# A nanobody at the surface of the protease Prp

The starting design is a nanobody modelled against Prp, a ribosomal processing cysteine protease from Bacillota.

Target sequence, possibly a single domain: MIHVRVKRAGGMISRVTVSGHAGSAPKGEDLICSAVSALVQTFYFSLQRLLQLDVNADVRDGYLAVSIPAEIQAETEAKVALLANSMLVGLEEIDRSYPGFLKVSEE

Starting nanobody: QVQLQESGGGLVQAGGSLRLSCAVSGIIFSLYNMYWYRQAPGKQRELVAIISSIGIIVYADSAKGRFTISRDNTKNTVYLQMDNLKPEDTAVYYCNAHRLTLDYWGQGTQVTVSS

Predicted structure:
């Protein structure tokens, strides 16, 4: 089971955490883990490369956390929200097509 | 207001059948993945069955071959047909609706299977 936990501050996503797998995984679960990782990493790198934000990432075996800076400008905040919602759309499509592999929750 | 109302539980003898229903209001039901969970006294809540918003079904090993999940999007209702019931199936059965970070639970319905 892959867990994606979303933390919000003031309605905006402030942190995304992915956990539940490291190293070898059962067949099929490896594919879902790769897809989830791709969505979350694309979000992280988009914040960094497209919005030029100084975002923090914590990466370990079976664990990825992305923290978004507090106190960003309103126009940049809207773009962060769009990128975050795009990631959530991708996660929703994975969950409806492959139920039982992924749990998205709010902390 | 979002409401999930389970029904159809009760006392049944081993080998018998029950059909659980969960009526849902306050959401766009067709967008939600629907779950049945159960919890026996002193045990952790465990998954029984999933039916996704696009109709993909998954069963726990304990439910395969005996239980059937279905949904009716016109009635905003998910069902669990439970056949060949065993005393080990005794638990409170919970309906759950999930979409993105939105997560709603019913209050549960008691199923008791006597030997």
């Amino acid at each position: 089971m892959i867990h994606v936990r979303v933390k919000r501050a003031g309605g905006m996503i402030s942190r995304v955490t992915v956990s539940g797998h490291a190293g070898s995984a059962p067949k099929g679960e490896d594919l879902i883990c790769s897809a989830v990782s791709a969505l979350v990493q694309t979000f992280y790198f988009s914040l960094q490369r497209l919005l030029q934000l100084d975002v923090n990432a914590d990466v370990r075996d079976g664990y990825l956390a992305v923290s978004i800076p507090a106190e960003i400008q309103a126009e940049t905040e809207a773009k962060v929200a769009l990128l975050a919602n795009s990631m959530l759309v991708g996660l929703e499509e994975i969950d409806r097509s492959y139920p039982g592999f992924l749990k998205v929750s709010e902390e | 207001q979002v409401q999930l109302q389970e029904s159809g539980g009760g006392l049944v003898q081993a080998g018998g059948s029950l059909r659980l229903s969960c009526a849902v209001s306050g959401i766009i039901f067709s967008l939600y993945n629907m779950y049945w969970y159960r919890q026996a006294p002193g045990k952790q809540r465990e998954l029984v069955a999933i039916i996704s918003s696009i109709g993909i079904i998954v069963y726990a090993d304990s439910a395969k071959g005996r239980f059937t999940i279905s949904r009716d999007n016109t009635k905003n209702t998910v069902y669990l047909q439970m056949d060949n019931l065993k005393p080990e199936d005794t638990a409170v059965y919970y309906c759950n609706a999930h979409r993105l970070t939105l997560d709603y639970w019913g209050q549960g319905t008691q199923v008791t299977v006597s030997s």

Numbering runs sequentially along each chain, without an antibody scheme. CDR2 lies against the target's helical R96 and S97 and the following loop residue P99. N33 of CDR1 hydrogen-bonds to target D95, while CDR3 reaches from target L88 and E92 across to strands bearing V6, K103, V104 and E106.

All structures and binding effects here are computed, not measured, and may be mistaken. Each variant is made from, and compared with, the baseline: the best design so far.

## CDR2 and CDR3 across helix and strands

Q: What does I54T do in CDR2?

A: Predicted affinity decreases sharply. Isoleucine rests against target R96, but the threonine variant cannot be placed reliably. A shorter side chain probably covers too little of the arginine.

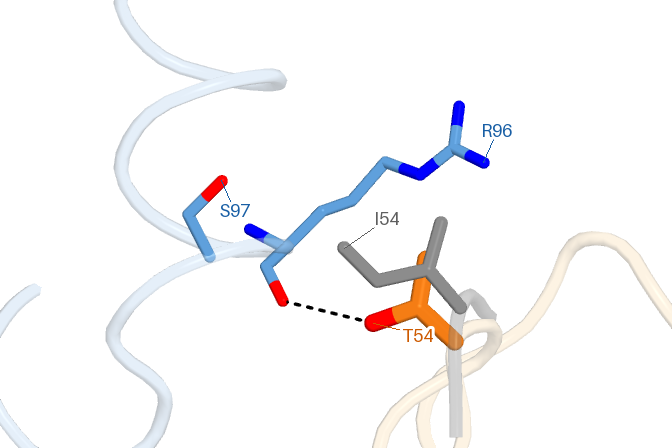
I54T beside target R96 and S97, with the old side chain gray, the new one orange and target residues blue. In every panel, a dashed line is a polar contact in that particular model; only those that persist from model to model count as bonds in the text.

Q: And L100W in CDR3?

A: The calculation disfavors it. Leucine lies against target L88 and E92; with tryptophan, the pose is uncertain. The bulky ring may not fit beside the helix.

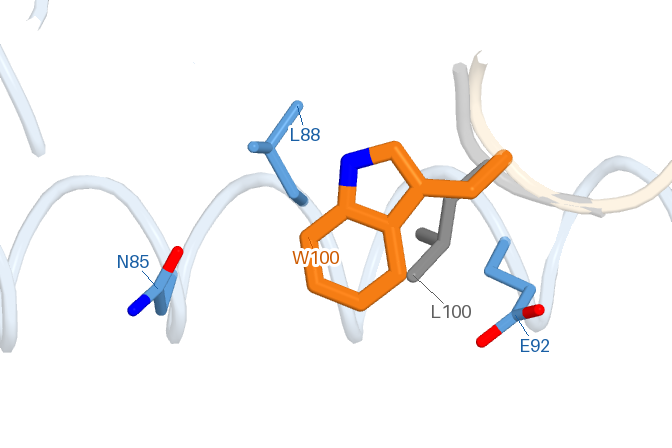
L100W with target N85, L88 and E92.

Q: How does the binder respond to D103G?

A: Predicted affinity is essentially unchanged, and the baseline stays. Aspartate forms a salt bridge with target K103, whereas glycine makes no lasting contact. That ion pair seems to contribute little.

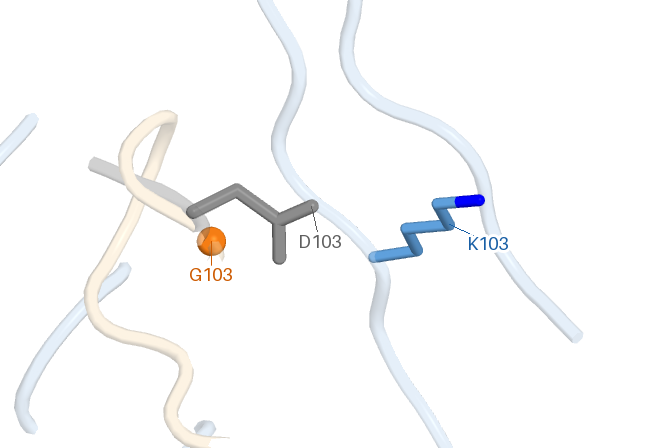
Binder mutation D103G near target K103.

Q: What about I50L together with T101D?

A: The modelled interaction gets much weaker. Originally, I50 meets target P99, and T101 meets target V6 and E106. No dependable pose emerges for the variant. Aspartate could repel E106, but either mutation might be responsible.

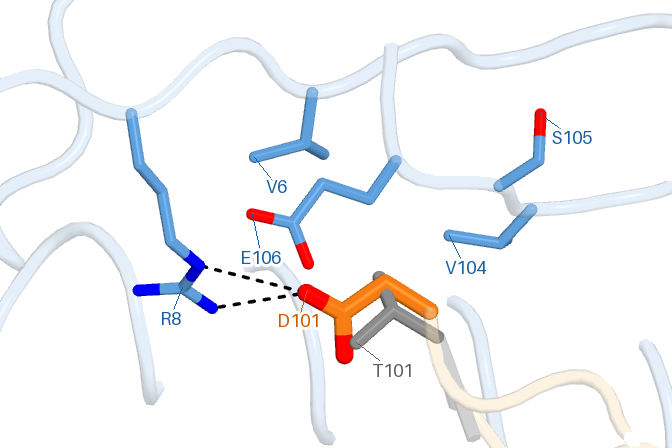
T101D among target V6, R8, V104, S105 and E106.

Q: What happens with T101V alone?

A: Predicted affinity is lower. Threonine's contacts with target V6 and E106 give way to an unresolved pose. Valine is similar in shape but lacks the hydroxyl, so this partly polar site may prefer some polarity.

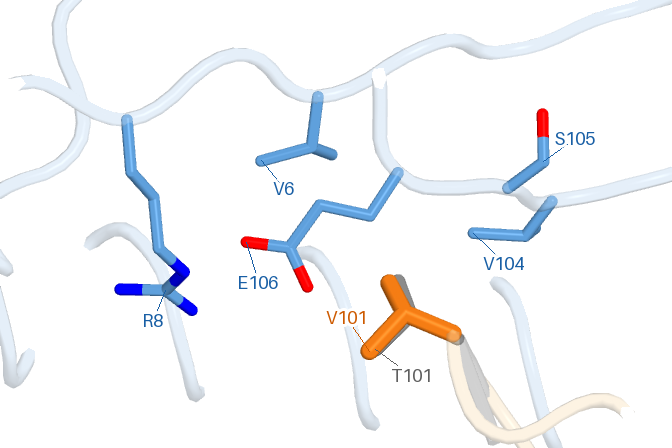
T101V near target V6, V104 and E106.

## The proline loop

Q: How does I50S fare?

A: It is far less likely to bind, by the model, which finds no convincing placement. Small, polar serine presumably cannot replace isoleucine's hydrophobic contact with the ring of target P99.

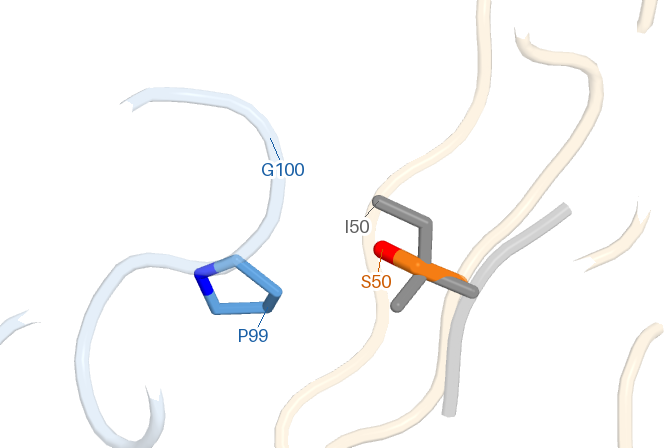
I50S beside target P99 and G100.

Q: What does I56L do nearby?

A: Predicted affinity decreases. Isoleucine nestles against target S97 and P99, while the leucine variant's position is unclear. The two residues are isomers, which suggests that branching matters here.

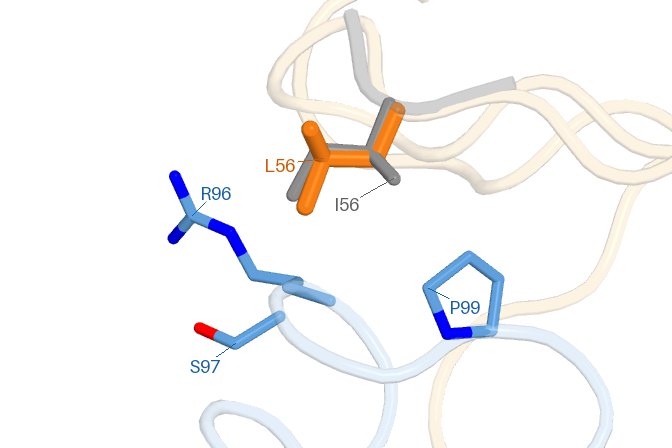
I56L with target R96, S97 and P99.

Q: And I50Y combined with S52G?

A: The pair is strongly disfavored by the calculation and yields no trustworthy pose. In the baseline, both residues touch target P99, and S52 also touches target R96 and hydrogen-bonds to its backbone. Tyrosine may crowd the proline, and glycine lacks the hydroxyl; their effects cannot be separated.

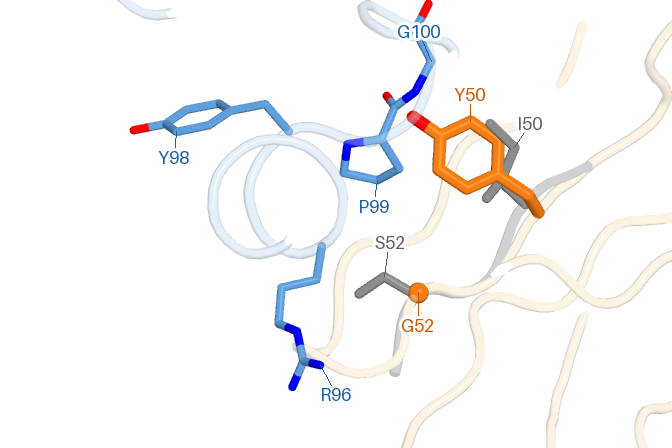
I50Y and S52G, laid onto the earlier design's pose, near target R96, Y98, P99 and G100.

## The helix and its flanks

Q: What follows from L100G?

A: Predicted affinity increases, and this variant becomes the baseline. Leucine's packing against target L88 and E92 disappears, and glycine only grazes target E92 and V104. Contacts alone do not explain the gain; perhaps less bulk lets CDR3 settle more comfortably.

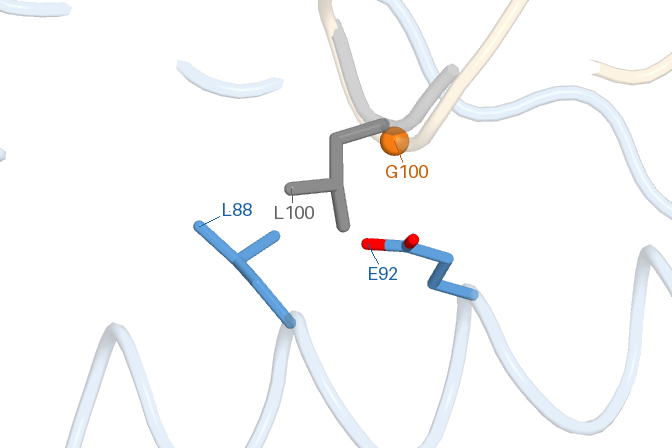
L100G beside target L88 and E92.

Q: What if the binder now takes N33R and G100Y?

A: Predicted affinity is much lower. Asparagine's hydrogen bond to target D95 gives way to arginine's salt bridges with E92 and D95. Tyrosine, unlike glycine, presses against target L88, V89 and E92, with a backbone hydrogen bond to E92. Binder H98 gains packing with target V104, but binder S52 loses its hold on target R96 and P99. The added bulk may displace CDR2, though neither mutation can be singled out.

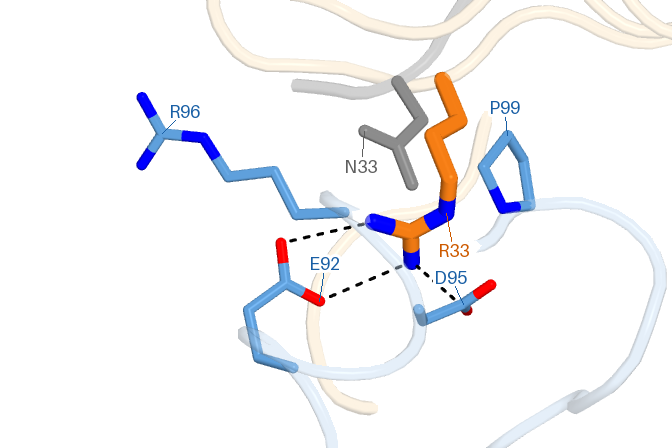
N33R with target E92, D95, R96 and P99.

Q: How does I56L behave on this baseline?

A: The modelled interaction gets far weaker. Leucine touches target S97 and P99 just as isoleucine does, so the contacts leave the loss unexplained. Both I56L results are consistent with a preference for isoleucine's shape.

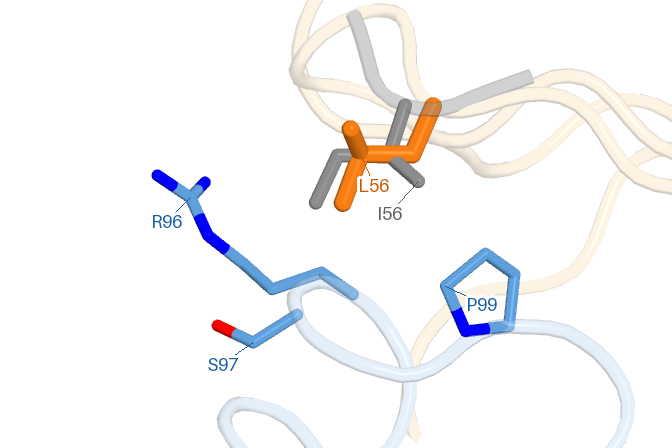
I56L on the newer baseline, beside target R96, S97 and P99.

Q: What about H98W in CDR3?

A: The calculation heavily disfavors it. Histidine lies along target K103 and hydrogen-bonds to the backbone of V104, whereas the tryptophan variant has no well-defined pose. The larger ring probably disrupts that fit at the strand.

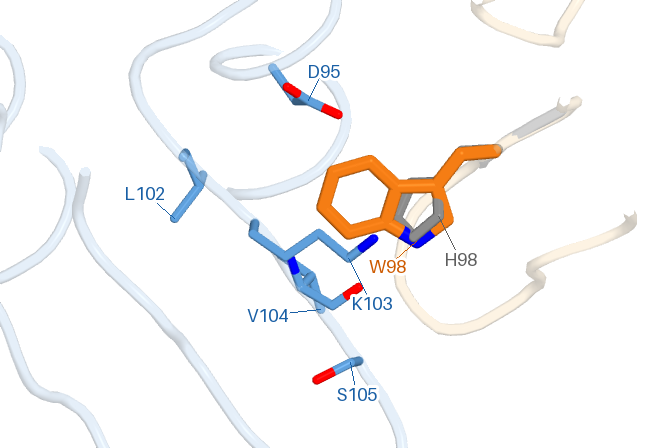
H98W, laid onto the earlier design's pose, near target D95, K103 and V104.

Q: Back in CDR2, what does I54Y do?

A: Predicted affinity is higher, and Y54 is carried forward. Isoleucine touches target R96 and S97; tyrosine keeps the R96 contact and adds a hydrogen bond to target E93. Its ring can cover the arginine while its hydroxyl reaches farther, plausibly doing what short threonine cannot.

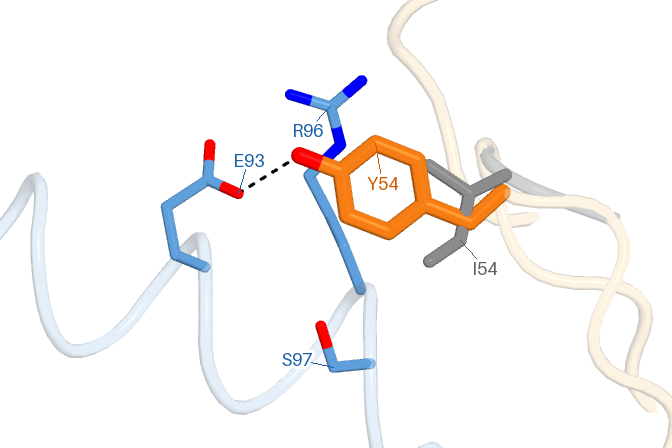
I54Y with target E93, R96 and S97.

## CDR1 and the arginine–proline patch

Q: What comes of L31D with G100S?

A: The modelled interaction gets stronger, and both mutations join the baseline. Leucine only brushes target R96, but aspartate forms a salt bridge with it and hydrogen-bonds to it through the backbone. Serine, like glycine, skims the target, now including L88. Binder T101 regains contact with target V6 and E106, although binder R99 again sits near the like-charged R96. Neither mutation can take the credit alone.

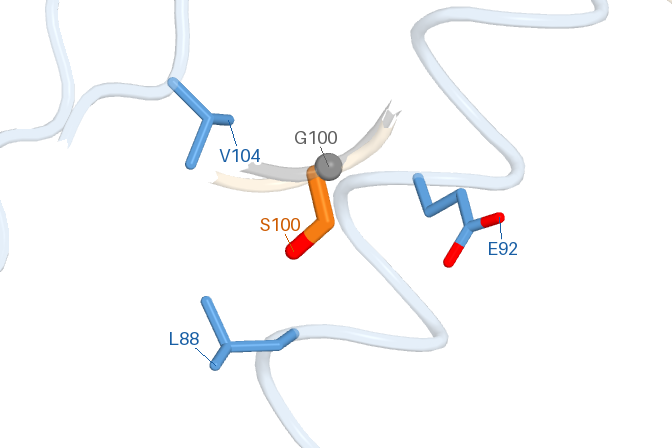
Binder mutation G100S near target L88, E92 and V104.

Q: How does I50V compare?

A: It is less likely to bind, by the model. Valine still meets target P99, but binder T101 loses contact with target V6. Shortening the side chain may shift how the whole nanobody sits.

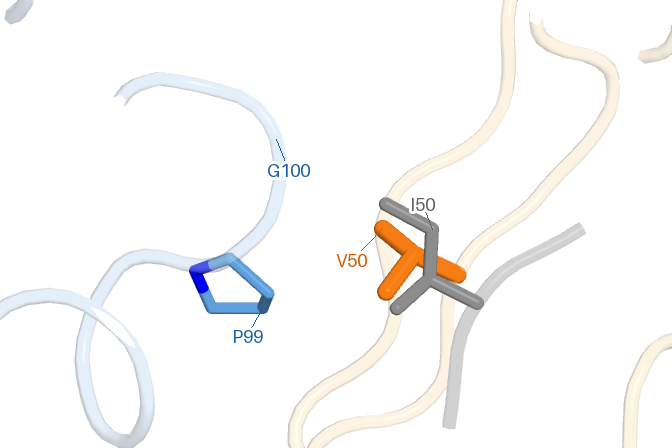
I50V beside target P99 and G100.

Q: And D31Y?

A: Predicted affinity holds about level, so the baseline keeps D31. Tyrosine gives up the salt bridge with target R96 but retains the backbone hydrogen bond. Negative charge therefore seems dispensable here.

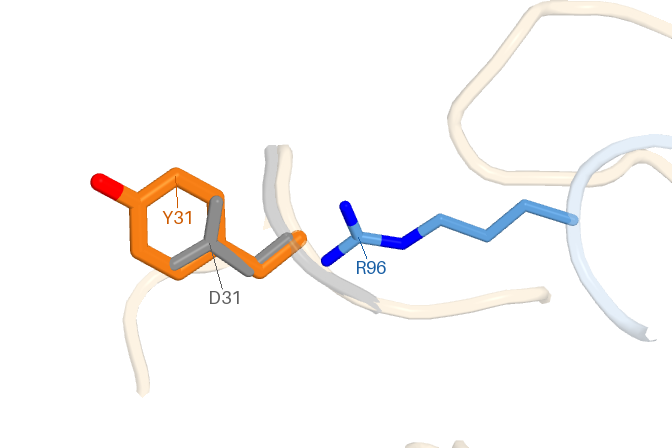
D31Y next to target R96.

## What the target asks of a binder

The best design carries L31D, I54Y and L100S. Its predicted affinity is much higher than the starting design's, and its interface is modelled with confidence.

Final nanobody: QVQLQESGGGLVQAGGSLRLSCAVSGIIFSDYNMYWYRQAPGKQRELVAIISSYGIIVYADSAKGRFTISRDNTKNTVYLQMDNLKPEDTAVYYCNAHRSTLDYWGQGTQVTVSS

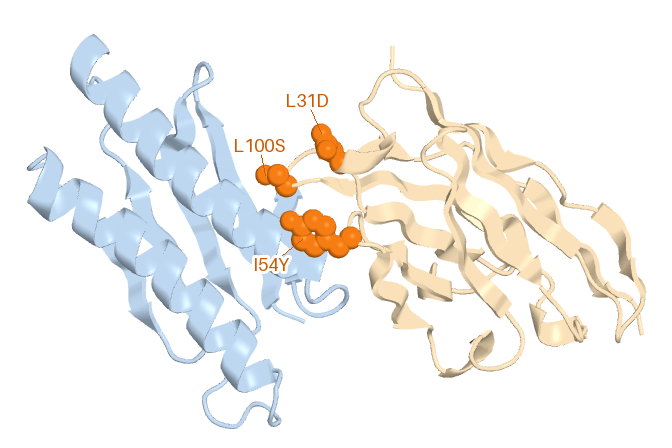
The final complex, with the target pale blue, the binder pale orange and side chains that differ from the start as orange spheres.

The predictions favor a close CDR2 fit around target R96 and P99. That means isoleucine at binder positions 50 and 56, and tyrosine at 54 to cover R96 and reach target E93. Binder S52 and S53 hydrogen-bond to R96, N33 bonds to target D95, V58 touches P99, and R99 pairs with target E92, though none of these is tested alone.

In CDR3, the calculation prefers histidine at 98 against the target strand, a small glycine or serine at 100, and threonine at 101 beside target V6 and E106. The salt bridges from binder D31 and D103 appear optional.

By these predictions, the things to avoid are extra bulk at 98 or 100, smaller residues at 50 or 54, and even the seemingly mild swaps I56L and T101V.